Mutating a nanobody against the ATP synthase epsilon subunit

The surface covered by this nanobody was mostly beta strand, a hydrophobic patch bordered by serines and acidic side chains. It belongs to the F0F1 ATP synthase epsilon subunit of an Alphaproteobacteria bacterium. Nothing here rests on binding measurements; every structure and effect is a prediction.

Target: MTKLQFELVSPEGSVLSAQVDSVRVPSSEGEFGALARHSPLMAIIATARDADSPVILEVSNDGTISQYQIEGGFVDVTPLSVSVLATQITKL

Starting nanobody: EVQLVESGGGLVQTGGSLRLSCTASGSMSILNAMGWYRQVPGTQYELVAGINSGGTTVYEDSVKGRFTISRDNAKNTLYLQMNSLKPEDTGMYYCAGFSKRRKKLSWGQGTQVTVSS

This is the structural model for those sequences.
Amino acid sequence: MTKLQFELVSPEGSVLSAQVDSVRVPSSEGEFGALARHSPLMAIIATARDADSPVILEVSNDGTISQYQIEGGFVDVTPLSVSVLATQITKL
Amino acid sequence: EVQLVESGGGLVQTGGSLRLSCTASGSMSILNAMGWYRQVPGTQYELVAGINSGGTTVYEDSVKGRFTISRDNAKNTLYLQMNSLKPEDTGMYYCAGFSKRRKKLSWGQGTQVTVSS
Repeated sequence: MTKLQFELVSPEGSVLSAQVDSVRVPSSEGEFGALARHSPLMAIIATARDADSPVILEVSNDGTISQYQIEGGFVDVTPLSVSVLATQITKL
Repeated sequence: EVQLVESGGGLVQTGGSLRLSCTASGSMSILNAMGWYRQVPGTQYELVAGINSGGTTVYEDSVKGRFTISRDNAKNTLYLQMNSLKPEDTGMYYCAGFSKRRKKLSWGQGTQVTVSS
């Protein structure tokens, strides 16, 4: 499976910088999956409605799903990479 | 490390306009994506607008049609033109920039925007 460069960053530093299989992005217009060769786009990360509905980004790599709670930000998608710029990131 | 410094905030009446500037300490061309965030103290940061190196932009729904983000790499400056300002636009505005090479999101100290009714 073709890998995608994924960058997940906050002001405190890089949380993840790796080649991964896919990323499921929680955008304000709905969730979407990003794979290698995805068309370019920018999207705003969805805003949590309350503490019981956190915004979750999922990363799939080699059969493993990793989840991150993210706050504030946007995603920049190119055919070669996905970069998520968030103000806070917590690995679940 | 790229340092970002915001300016252009102030007090303005409803319906007025402001232009915010964010100046980068190094070449801004290494910043693959930049954006403006805002916060009223005690609330979460809200992305206002973003722009990438290719010129693609994104705007929060509440500011579409009123705010315009732009970048000028020659002047190392990111701008936010804010028109038709409303009291709910009041907040501290922060400039942020991401460099893939440095793997780092840089964040300014902010500039205050206050919109009076």

Numbering is sequential along each chain, not by an antibody scheme. All mutations were in the nanobody, and each mutant was compared with the parent sequence, meaning the best design up to then.

The first mutant was Val58Tyr, and binding dropped sharply, per the model. Val58 in CDR2 had rested against the target's Met42, Ala43 and Ile44. The mutant could not be placed reliably, perhaps because a ring was too bulky there.

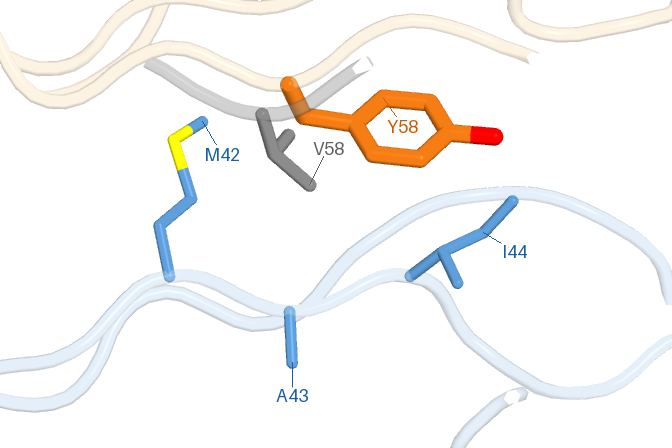
Val58Tyr beside target Met42, Ala43 and Ile44, with the old side chain gray, the new one orange and the target blue. Throughout, dashed lines are the polar contacts of just the one model drawn; the text counts only contacts that most of the models share.

The Met34Ala/Asn52His mutant's predicted grip was looser than before. Asn52 in CDR2 had both touched target Met42 and hydrogen bonded to target Asp76, and histidine kept only the bond. Position 34 in CDR1 lost its faint contact with target Phe74, so either mutation could have contributed.

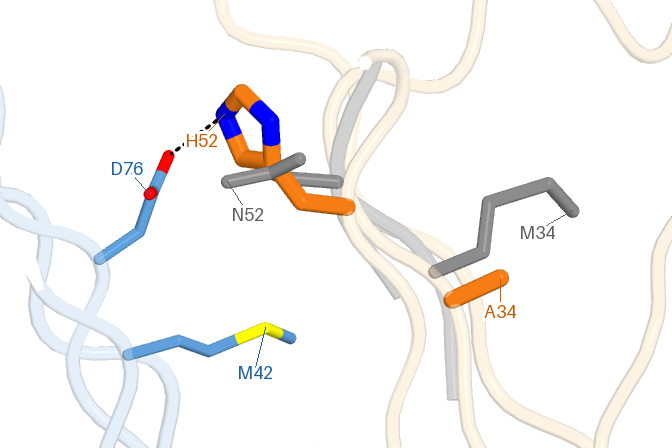
Met34Ala/Asn52His with target Met42 and Asp76.

With Ala33Tyr/Asn52Gly/Phe98Leu, the modelled grip loosened greatly. Ala33 in CDR1 had sat on target Phe74, and Phe98 in CDR3 had covered target Glu7, Val9, Ser83 and Leu85. Glycine also removed the side chain that bonded to Asp76. No dependable complex emerged to separate these effects.

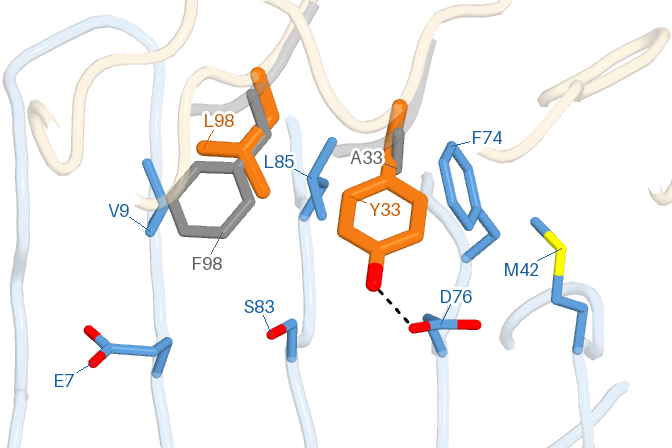
Ala33Tyr and Phe98Leu with target Glu7, Val9, Phe74, Asp76 and Leu85.

Versus the parent sequence, Asn52Pro was predicted to bind far worse. Its position on the target was uncertain, but proline cannot donate a hydrogen bond to Asp76 and may also have distorted CDR2.

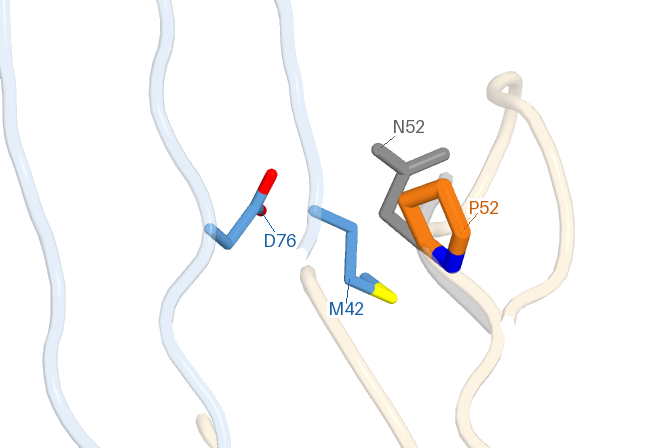
Asn52Pro with target Met42 and Asp76.

Ile51Pro/Tyr59Phe/Phe98Met seemed to strongly disfavor complex formation in the model, which found no convincing binding mode. Ile51 and Tyr59 in CDR2 had only grazed target Met42 and Ile44. Proline might have disturbed the fold, or methionine might have been a poor substitute for the flat ring at 98.

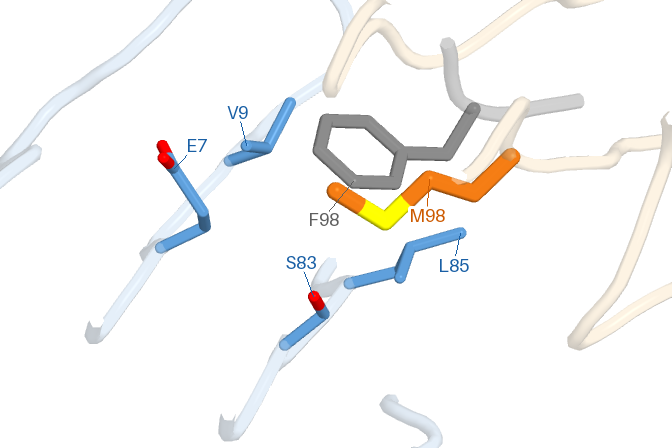
Phe98Met with target Glu7, Val9, Ser83 and Leu85.

Gly35Phe/Phe98Leu was expected to bind less strongly than the parent sequence. The new CDR1 ring reached target Phe74 and Leu85, but Leu98 no longer covered Glu7 or Ser83. Nanobody Ala33 also left Phe74, and framework Tyr37 lost its hydrogen bond to the Leu85 backbone, suggesting that the new contacts displaced existing ones.

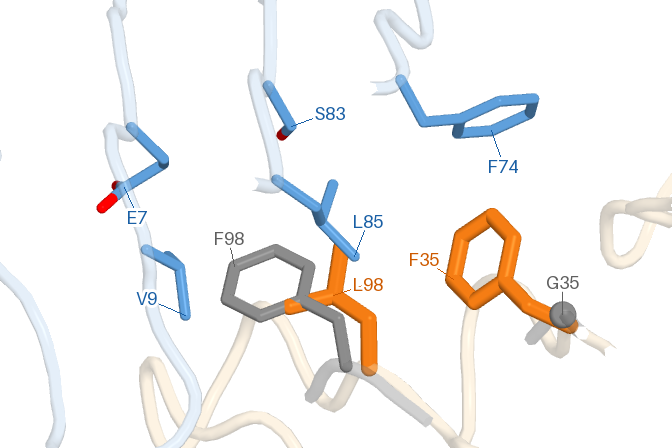
Gly35Phe/Phe98Leu with target Glu7, Val9, Phe74, Ser83 and Leu85.

Next came Asn52Thr, and computed binding fell. Threonine still touched target Met42 but made no hydrogen bond to Asp76, probably for lack of reach. Nanobody Thr56 also came away from Met42.

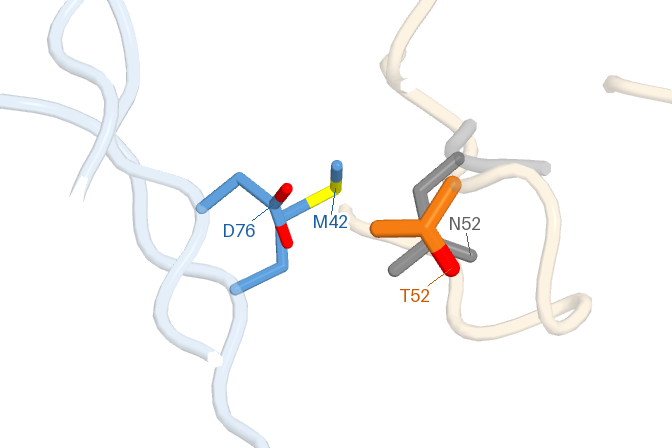
Asn52Thr with target Met42 and Asp76.

The Leu105Lys mutant's predicted grip was about the same as before. This CDR3 position stayed against target Ser10 and Pro11 and traded Leu85 for Val9, while nanobody Lys103 lost its salt bridge to Glu7. Lysine's long hydrocarbon stem presumably stood in for leucine.

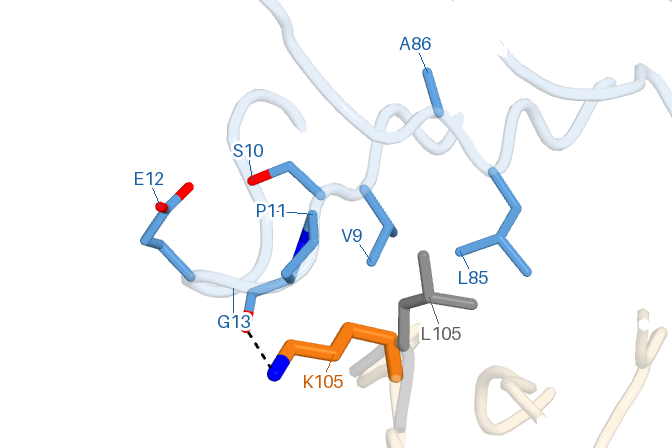
Leu105Lys with target Val9, Ser10, Pro11 and Leu85.

With Ala33Gln/Gly50Ala/Phe98Tyr, the modelled grip tightened, and this became the parent sequence. Gln33 kept the contact with target Phe74 and added hydrogen bonds to Asp76 and Ser83. Ala50 in CDR2 set a methyl group against Phe74, while Tyr98 stayed on Val9 and hydrogen bonded to Glu7. Together these apparently outweighed losing the nanobody's Lys103 salt bridge and Tyr37 hydrogen bond, though no one mutation could be credited.

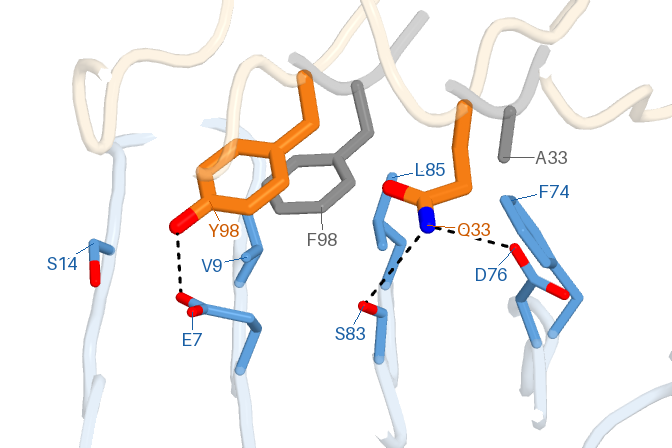
Ala33Gln and Phe98Tyr with target Glu7, Val9, Phe74, Asp76 and Ser83.

Versus this new parent sequence, Asn52Gln was predicted to bind far worse. Glutamine still touched target Met42 and Asp76, but the hydrogen bond was gone. The same amide on a longer stem seemingly had the wrong geometry.

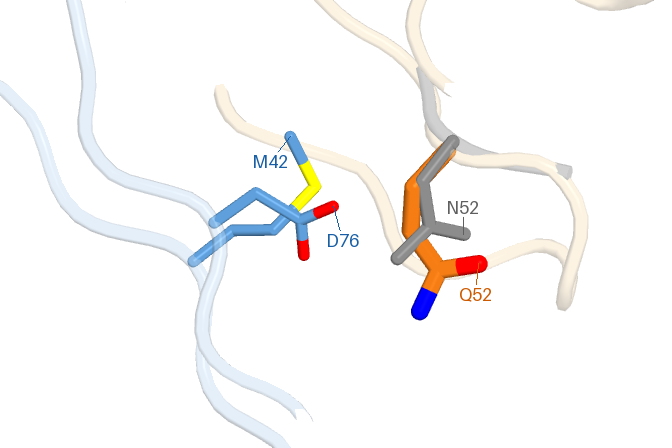
Asn52Gln with target Met42 and Asp76.

In the model, Ile51Arg/Val58Tyr/Leu105Ile heavily disfavored complex formation, leaving no trustworthy arrangement to inspect. It put a charge at 51 and reshaped the side chain next to target Val9 and Pro11. Tyr58 had been very costly alone and may have sufficed here.

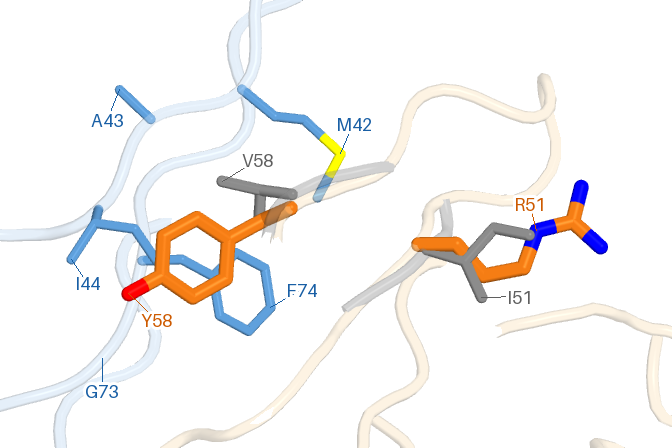
Ile51Arg and Val58Tyr, laid onto the earlier design's pose, with target Met42, Ala43, Ile44 and Phe74.

Thr56Pro/Tyr59Trp/Tyr98Asp was expected to bind much less strongly than the parent sequence. Pro56 kept its contact with target Met42, and Trp59 remained marginal. Asp98 touched Leu85 but gave up Val9 and the bond to Glu7. Replacing a ring with an acid near a glutamate was a plausible cause.

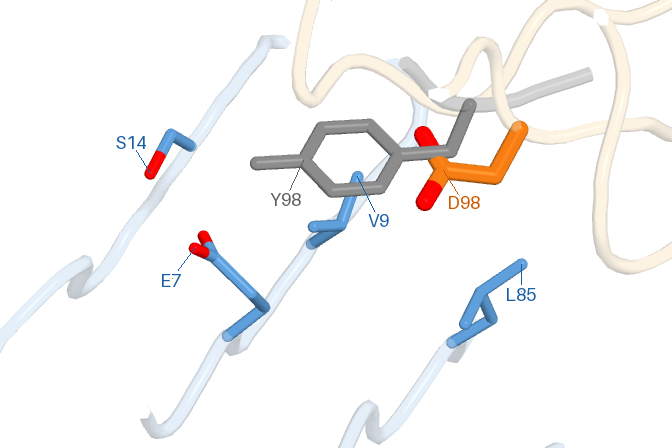
Tyr98Asp with target Glu7, Val9, Ser14 and Leu85.

Leu105Thr came next; binding rose, per the model, and the mutation was carried forward. Leucine had lain against target Val9 and Pro11, whereas threonine touched Gly13 and hydrogen bonded to the Pro11 backbone. Framework Trp107 gained a bond to that backbone too, so a small polar residue may have helped the nanobody settle against this loop.

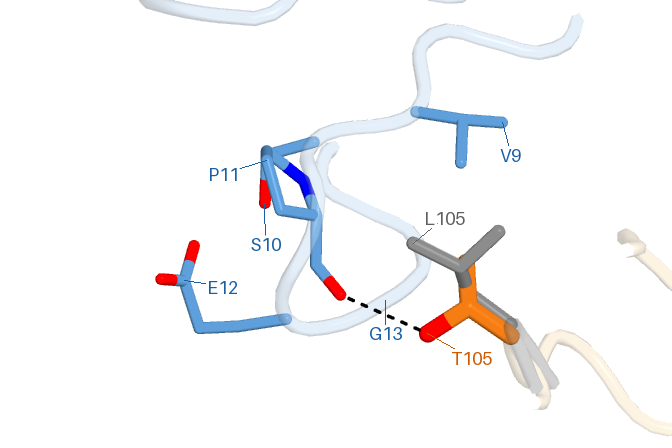
Leu105Thr with target Val9, Pro11 and Gly13.

The Ile51Trp mutant's computed grip was looser than before. Tryptophan only brushed target Met42, as isoleucine had. Farther off, nanobody Tyr98 and Lys100 lost their close fit against Glu7, hinting at an indirect shift that the local contacts did not explain.

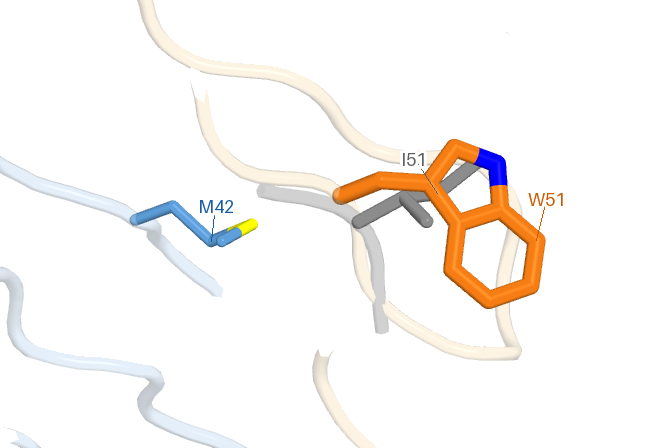
Ile51Trp with target Met42.

With Val58Ile, the predicted grip neither tightened nor loosened appreciably, so valine stayed. Isoleucine kept target Met42, Ile44 and Phe74 but not Ala43. The site seemed to have room for one more carbon without rewarding it.

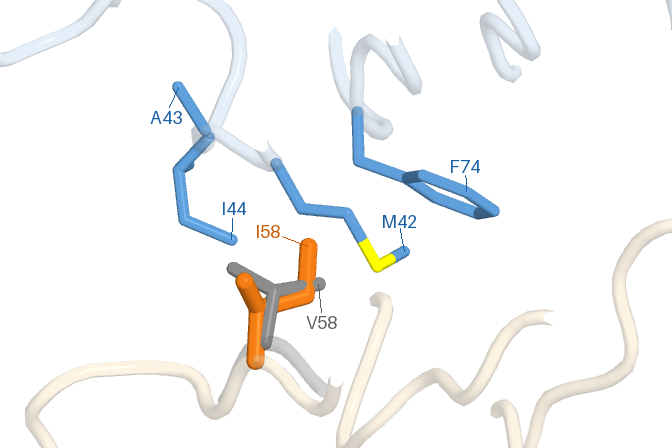
Val58Ile with target Met42, Ala43, Ile44 and Phe74.

Versus the parent sequence, Gln33Val/Tyr98Phe bound far worse in the model. Val33 still touched target Phe74 and Asp76, and Phe98 still touched Glu7 and Val9, but the hydrogen bonds from both positions vanished, as did the one from nanobody Trp107. This suggested that hydrophobic coverage could not replace polar pairing here.

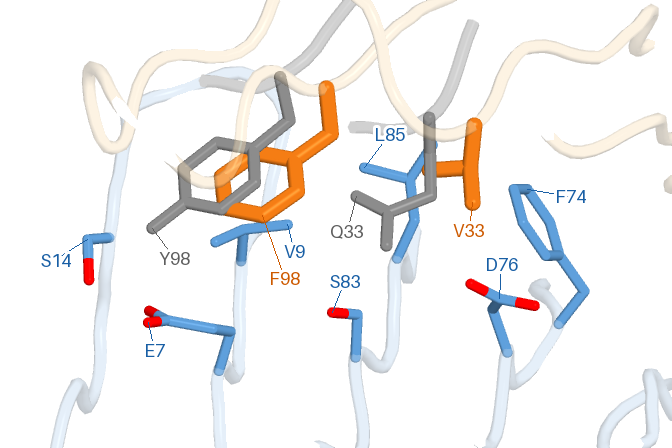
Gln33Val/Tyr98Phe with target Glu7, Val9, Phe74, Asp76 and Ser83.

Thr56Met/Thr105Met was predicted to favor complex formation, and became the parent sequence. Thr56 in CDR2 had reached only target Met42, whereas methionine extended over Pro40 and Leu41 as well. Met105 gave up threonine's hydrogen bond and lay against Pro11 and Leu85. Broader hydrophobic contact probably helped, though either mutation might have supplied the gain.

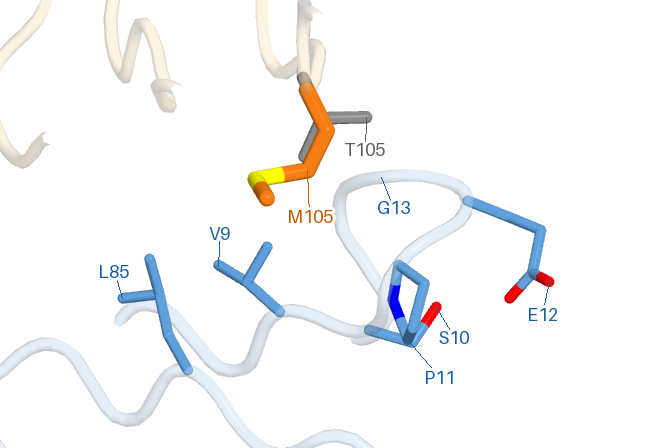
Thr105Met with target Pro11, Gly13 and Leu85.

Gln33His/Asn52Gln/Tyr98Asn was expected to bind much less strongly than the parent sequence. His33 preserved glutamine's contacts, including the bond to target Asp76. Gln52 again made no such bond, and Asn98 left Glu7 and Val9 for Leu85, making those two the likelier causes.

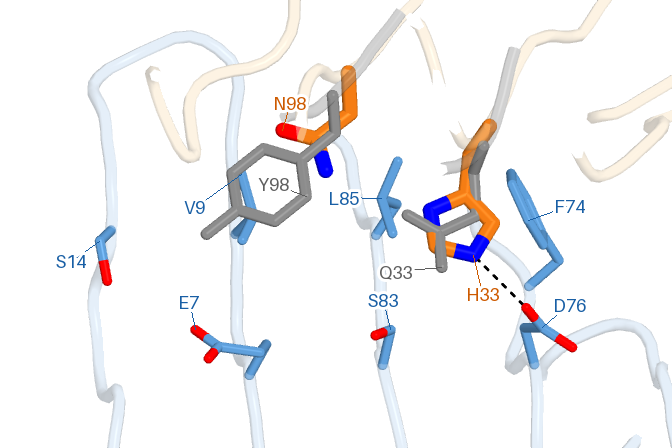
Gln33His and Tyr98Asn with target Glu7, Val9, Phe74, Asp76 and Leu85.

With Tyr59Lys/Tyr98Arg/Lys103Arg, binding dropped, per the model. Lys59 remained peripheral, Arg98 formed a salt bridge with target Glu7, and Arg103 hydrogen bonded to Ser17 and, through its backbone, to Ser14. Nanobody Val58 lost Phe74 and Lys100 lost Glu7, but the contacts did not clearly explain the decline.

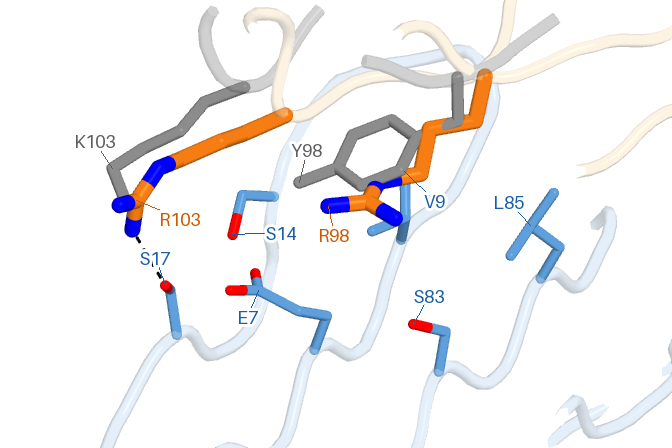
Tyr98Arg and Lys103Arg with target Glu7, Val9, Ser14 and Ser17.

The best design therefore carried Ala33Gln/Gly50Ala/Thr56Met/Phe98Tyr/Leu105Met. It was predicted to bind far better than the starting nanobody, with a confidently modelled interface.

Final nanobody: EVQLVESGGGLVQTGGSLRLSCTASGSMSILNQMGWYRQVPGTQYELVAAINSGGMTVYEDSVKGRFTISRDNAKNTLYLQMNSLKPEDTGMYYCAGYSKRRKKMSWGQGTQVTVSS

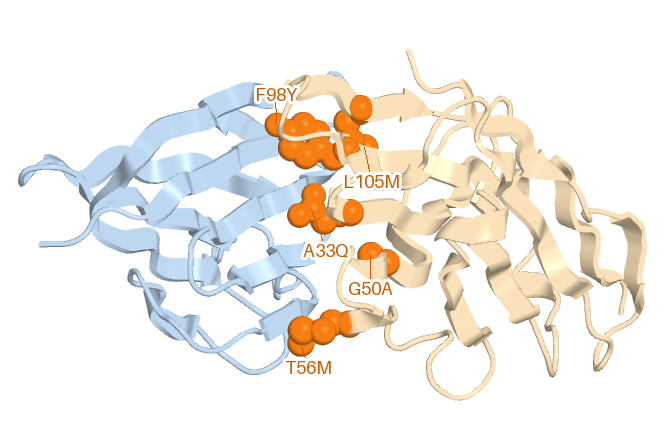
The final complex, with the target pale blue, the nanobody pale orange and the side chains that differ from the start as orange spheres.

Overall, the predictions favored hydrophobic cover over the target's Met42, Phe74, Val9 and Leu85, combined with hydrogen bonds to its Asp76 and Glu7. On the nanobody, that meant asparagine at 52, valine or isoleucine at 58, and the combination of Gln33, Ala50 and Tyr98. A long hydrophobic residue at 56 appeared to suit the Pro40 to Met42 stretch, although it was never tested alone. Position 105 was more forgiving, accepting polar or hydrophobic side chains beside target Pro11, where framework Trp107 also bonded.

The predictions argued against every replacement tried for Asn52, a tyrosine at 58, a tryptophan at 51, and stripping the polar groups from 33 and 98 together. Mutants with a nonaromatic residue at 98 or a proline in CDR2 also fared poorly, though nearly all carried other mutations as well.